Scientist: The binder covers a patch of strands and adjoining loops on pyrimidine/purine nucleoside phosphorylase from Shewanella amazonensis, a surface that mixes aromatic, polar and charged side chains.

The target sequence: MKVLENVNVALKANVYFDGKVTSRAIYVGGQKQTIGVVLPGEYEFSTTQPEQMQVTSGSFEVLLPGESQWQTFAEGSTFNLDADVSFSIRATDVAEYLCSYL

The starting minibinder, 79 residues long: GKKRKLSKKDKKLLKEKIKRFDKKVREKEKAEERGEIVDATEIWKMQKELLKDYKKVPDKKAVERFKRYLRRALKNFLH

How do they meet?

Colleague: All structures and binding effects here are computed predictions, not measurements. The loop after the binder's first helix pairs its backbone with target V15. Helix 2 lies across target Y16, F17 and the E44 to T47 strand, and helix 3 meets target T48 and Q49. The binder's tail reaches toward target S23, K32, T34 and Y101.

Scientist: What does I37W/A40L/L51F/L78Y do?

Colleague: It is predicted to bind far worse, so the start remains the working design. Originally, binder I37, A40 and L51 rest against target V15, Y16 and D84 respectively, and binder L78 against target K32 and Y101. The variant cannot be placed reliably. All four side chains grow, which suggests crowding, but none can be singled out.

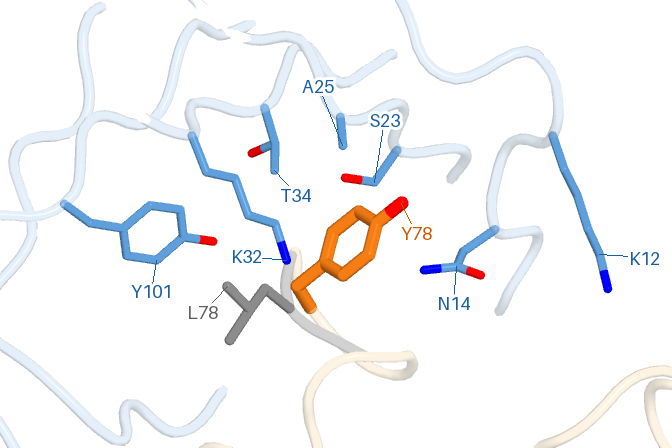
L78Y is shown near target K32, T34 and Y101, with the old side chain gray, the new one orange and target residues blue. Each close-up shows one of several predicted models, with close polar atoms joined by dashes; the text goes by what most predictions agree on, which may be fewer bonds.

Scientist: And K75E, in helix 3?

Colleague: This is expected to be a much stronger binder, and it becomes the working design. Either residue hydrogen-bonds to target K32 through its backbone. Elsewhere, binder W44 moves from target F17 and F45 toward S46, T47 and T48. Reversing the charge may ease repulsion from the target lysine, though no new salt bridge appears.

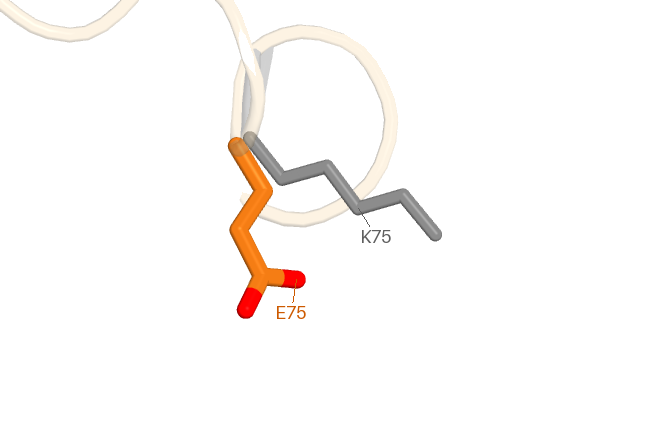
K75E is shown with no target residue close enough to draw.

Scientist: What about N76D, in the tail?

Colleague: It is predicted to be tolerated, with no real gain, and is not kept. The aspartate retains the backbone bond to target N14 and adds a salt bridge to target K32. Binder V38 loses its backbone pairing with target V15, which may offset that.

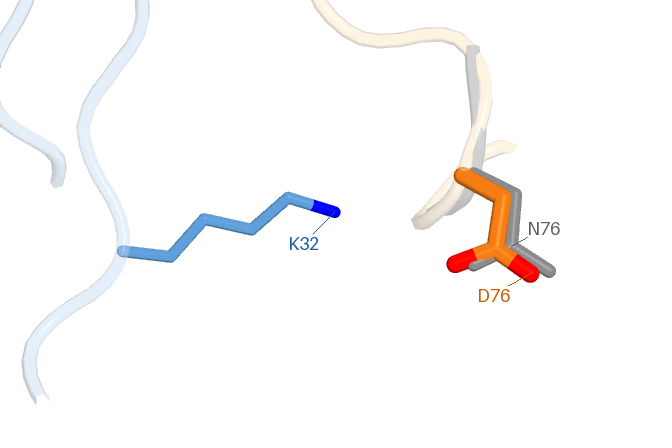
N76D is shown beside target K32.

Scientist: How does D39H fare, just before helix 2?

Colleague: Binding is predicted to be far worse, so D39 stays. The aspartate lies against target V15 and Y16, near the like charge of target D18. Histidine removes that repulsion and hydrogen-bonds to D18, but binder A40 loses its backbone bond to target V15. The loop's shape may matter more than the local charge.

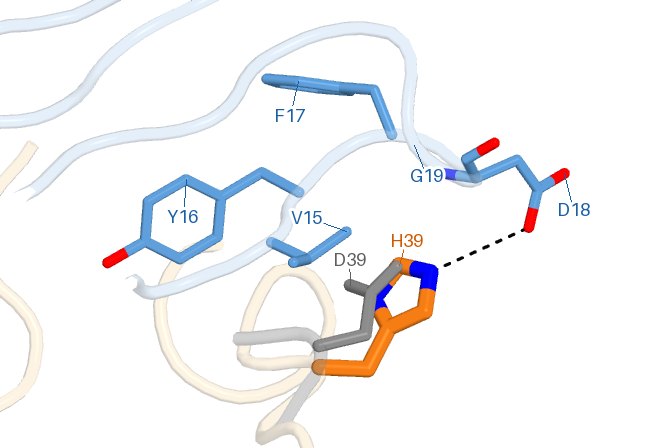
D39H is shown with target V15, Y16, F17 and D18.

Scientist: What happens with A40P/T41S/W44Y/A62S?

Colleague: The set is predicted to be very damaging and is dropped. Proline has no backbone NH to donate, and binder position 40 loses its bond to target V15. Binder S41 only grazes target F17, which threonine both leaned on and hydrogen-bonded. Binder Y44 meets target F17, F45 and S46, giving up Y16, T47 and T48. Binder position 62 has no lasting contact either way. The individual costs cannot be separated.

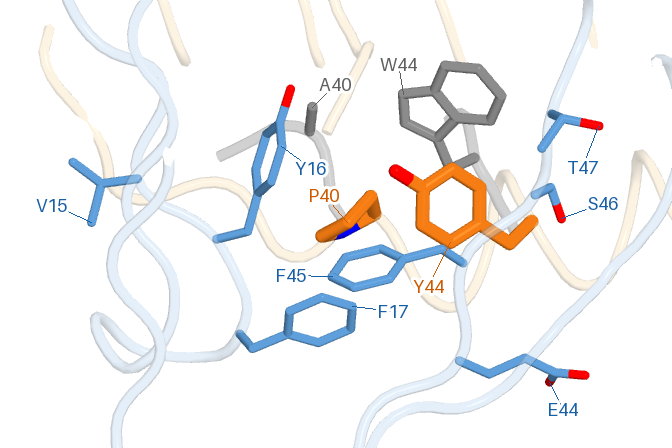
W44Y and A40P are shown with target V15 to F17 and E44 to T47.

Scientist: And L51K, in helix 2?

Colleague: A much weaker binder is expected, so leucine remains. It sits against target D84, and although lysine might seem a natural partner for that acid, the variant has no dependable binding arrangement. Leucine's branched, nonpolar shape may support the packing of the helices at this edge.

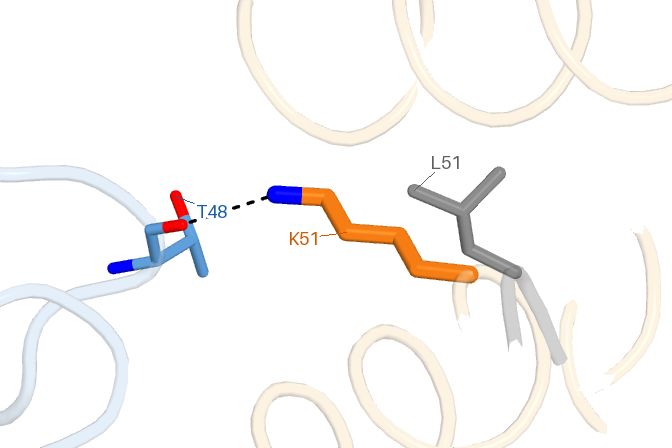
L51K is shown near target T48, with the old binder laid onto the new pose.

Scientist: What comes of E32R/K48R/L78Q/H79P?

Colleague: It is predicted to bind better, and all four substitutions join K75E in the working design. Binder R32 hydrogen-bonds to target N14, where glutamate had no steady partner. Binder R48 keeps the salt bridge to target E44 and adds a bond to S46. Binder Q78 trades leucine's packing against target K32 for hydrogen bonds to K32 and Q49. Binder P79 loses histidine's bond to target E51 but still lies against Y16 and F45. The gain belongs to the group.

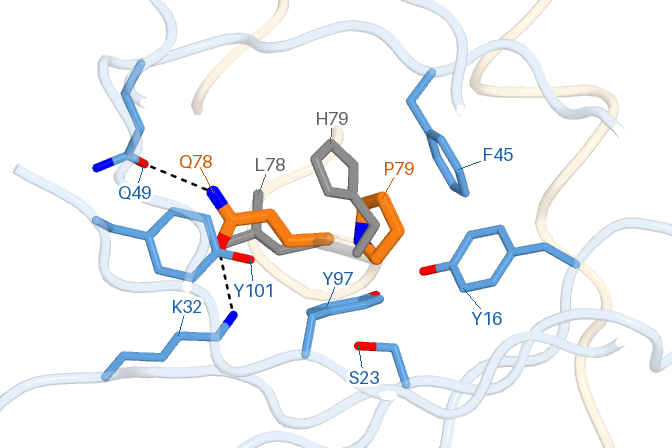
H79P and L78Q are shown with target Y16, K32, F45, Q49 and Y101.

Scientist: What about T41V/W44Y/R48H/Q78F?

Colleague: That variant is predicted to bind far worse and is set aside. Binder V41 loses threonine's bond to the target F17 backbone, binder Y44 leaves target Y16, and binder H48 lacks the salt bridge to target E44. Binder F78 cannot make glutamine's side-chain bonds to target K32 and Q49. The whole binder shifts and loses contacts with target V15, so the cause may be shared.

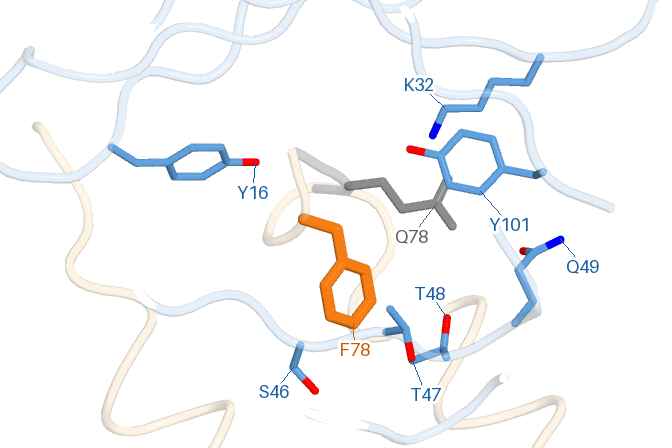
Q78F is shown with target Y16, K32, S46 to Q49 and Y101.

Scientist: How about R71Q, in helix 3?

Colleague: Predicted binding is about the same, and R71 stays. Arginine lies along target T48 and Q49, while glutamine still touches T48 and hydrogen-bonds to Q49. Either long polar side chain seems to suit this target loop.

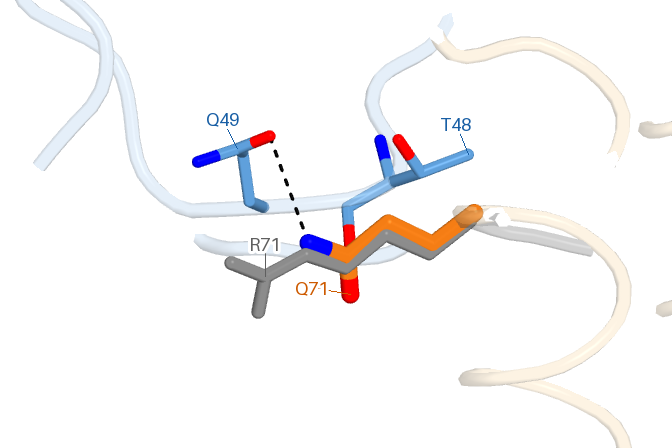
R71Q is shown beside target T48 and Q49.

Scientist: And E75Q?

Colleague: It is predicted to be tolerated, without benefit, so E75 remains. The backbone bond to target K32 persists. Since a neutral amide does about as well as the acid, the earlier gain probably comes from removing the binder's lysine more than from adding negative charge.

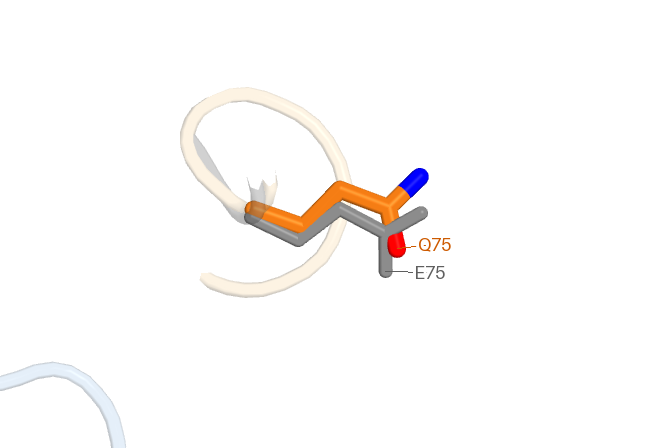
E75Q is shown without target residues, as none is near enough.

Scientist: What does G35D do in the loop after helix 1?

Colleague: It is expected to bind about equally well and is not adopted. Glycine hardly reaches target K12, whereas aspartate rests against it and forms a salt bridge. Such a pair may gain little when water competes for both charges.

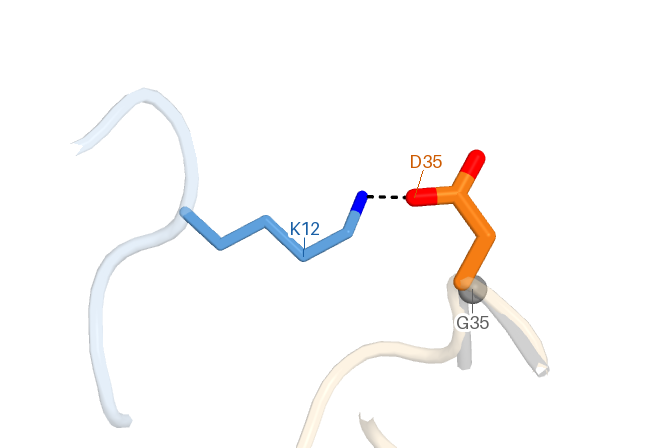
G35D is shown next to target K12.

Scientist: And A40L/L51Y/L70Q/E75Q?

Colleague: This is expected to be a weaker binder, so the working design stands. Binder L40 keeps its bond to target V15 and adds contact with N14, but binder residues 37 to 39 lose their hold on V15. Binder Y51 adds a hydrogen bond to target D84, and binder Q70 loses leucine's faint contact with target T48. E75Q alone is neutral, which points toward the other three.

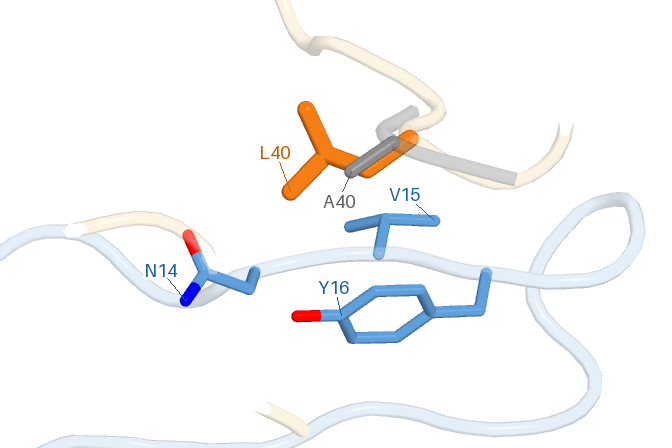
A40L is shown with target N14, V15 and Y16.

Scientist: What is the outcome for D39I/W44N/R71F/P79N?

Colleague: It is predicted to be severely damaging and is discarded. In the working design, binder D39, W44 and P79 all touch target Y16, and binder R71 covers target T48 and Q49. No trustworthy placement emerges for the variant. Changing so much around one tyrosine is a plausible cause.

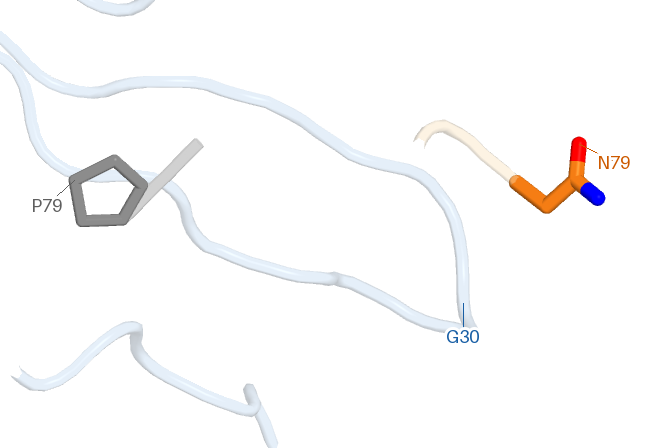
P79N is shown near target G30, with the old binder superimposed on the new pose.

Scientist: What about R32L, in helix 1?

Colleague: It is predicted to bind worse, so arginine stays. Leucine cannot make arginine's hydrogen bond to target N14 and only brushes it. Bonds from binder R48 to target S46 and binder Q78 to target K32 also disappear. This suggests that a long hydrogen-bond donor is useful here.

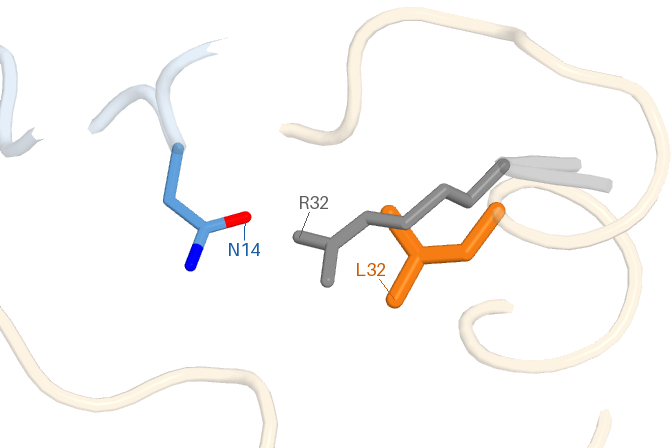
R32L is shown beside target N14.

Scientist: And R32L/R48K/Q78L/P79H?

Colleague: A weaker binder is expected, and nothing is carried forward. Binder L32 again lacks the bond to target N14. Binder K48 keeps the salt bridge to target E44, binder L78 exchanges side-chain hydrogen bonds for packing against target K32, and binder H79 regains target E51. R32L alone is also damaging, so the three reversions need not be responsible.

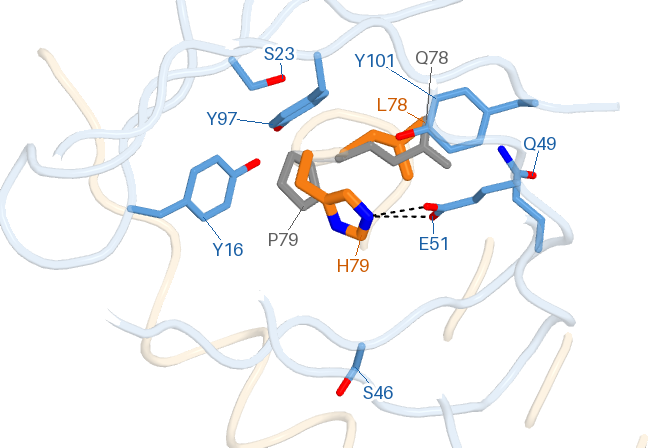
P79H and Q78L are shown with target Y16, S23, Q49, E51 and Y101.

Scientist: How does Q47H fare, in helix 2?

Colleague: It is predicted to be slightly advantageous and enters the working design. Histidine keeps glutamine's hydrogen bond to target S46 and also settles against target S46 and T48. A flat, polar ring may cover these small hydroxyl-bearing residues a little better. Nearby, binder R48 switches a hydrogen bond from target S46 to the target E44 backbone.

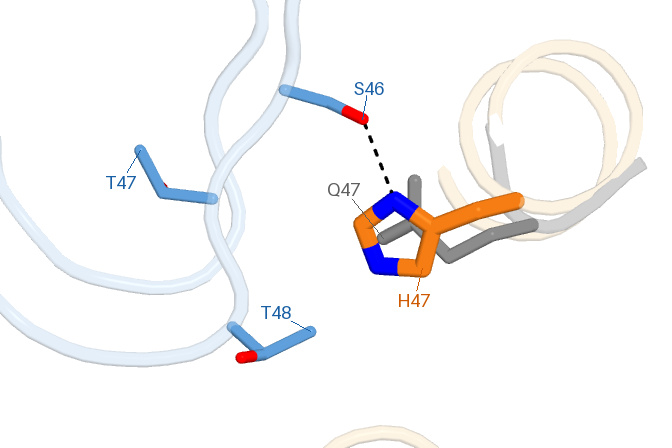
Q47H is shown with target S46, T47 and T48.

Scientist: What happens with R48I/L70V/N76D/Q78E?

Colleague: Predicted binding hardly changes, and the set is not kept. Binder I48 touches target E44 without the salt bridge, while binder E78 gains one with target K32 and hydrogen-bonds to Q49 and Y101. Binder V70 loses a marginal contact with target T48, and binder D76 keeps the backbone bond to target N14. Gains and losses may cancel.

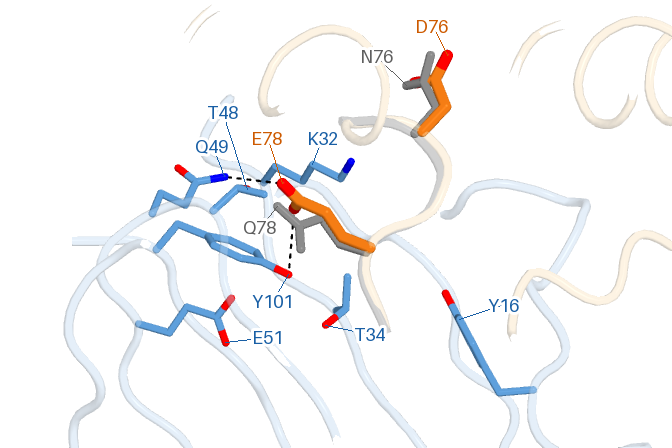
Q78E and N76D are shown with target Y16, K32, Q49 and Y101.

Scientist: And D39F?

Colleague: It is predicted to be damaging, so aspartate stays. Both residues lean on target V15, and the local contacts do not explain the result, though binder P79 loses touch with target F45. As with histidine, a ring may fit poorly where the loop enters helix 2.

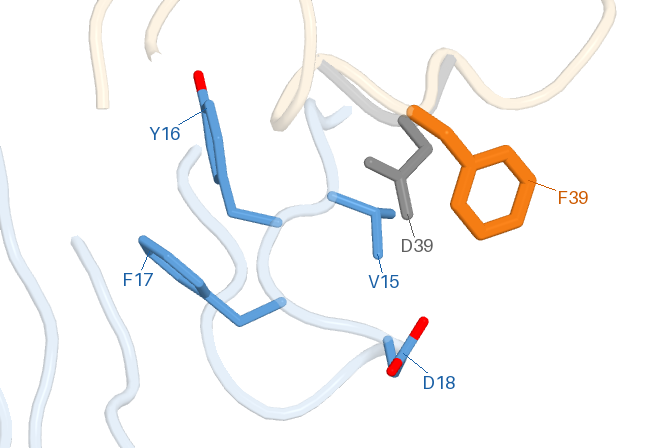
D39F is shown with target V15, Y16, F17 and D18.

Scientist: What about P79H alone?

Colleague: It is expected to bind about as well, so proline remains. Both rings lie against target Y16 and F45. Histidine also reaches target F87 and hydrogen-bonds to target E51, but the cost of burying polar groups may absorb that benefit.

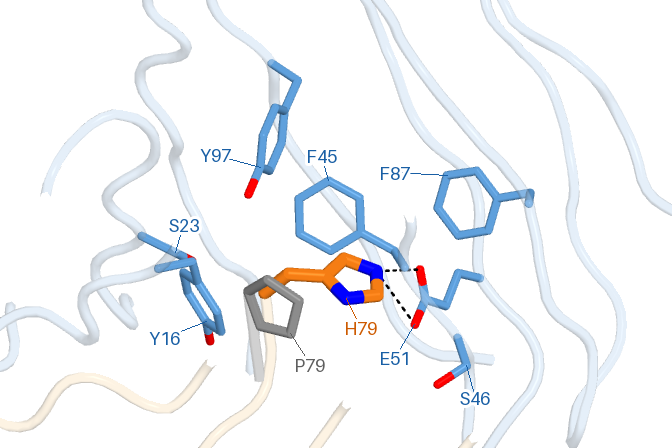
P79H is shown with target Y16, F45, E51 and F87.

Scientist: Which design is best overall?

Colleague: The one carrying E32R/Q47H/K48R/K75E/L78Q/H79P. It is predicted to bind far better than the start, with a confidently modelled interface.

Its sequence: GKKRKLSKKDKKLLKEKIKRFDKKVREKEKARERGEIVDATEIWKMHRELLKDYKKVPDKKAVERFKRYLRRALENFQP

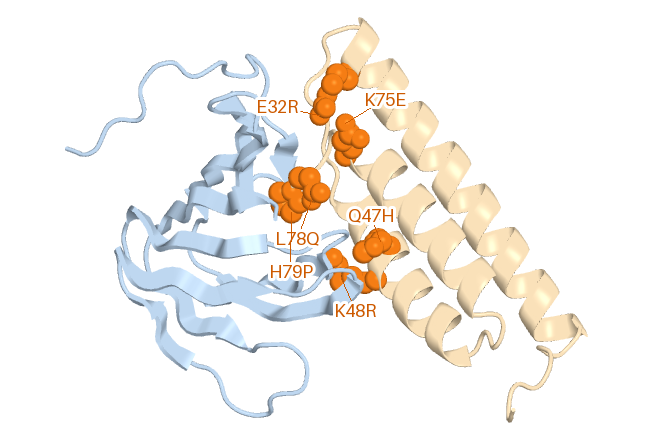
The final complex is shown with the target pale blue, the binder pale orange and side chains that differ from the start as orange spheres.

Scientist: So what does this target want from a binder?

Colleague: The predictions favor backbone pairing from binder V38 and A40 to target V15, with binder T41 against target F17 and binder W44 against target Y16. The evidence for keeping binder A40, T41 and W44 comes only from combined substitutions. Single substitutions support aspartate at binder position 39, leucine at 51, arginine at 32 to reach target N14, glutamate or glutamine at 75 and, slightly, histidine at 47 against target S46 and T48.

The tail holds on largely through its backbone and accepts proline or histidine at binder position 79. Polar alternatives also fit at binder positions 71 and 76, though added salt bridges at 35 or 76 bring no predicted gain. On the binder, the predictions argue against lysine at 51 or 75, rings at 39, leucine at 32, and combinations that pull the loop away from target V15.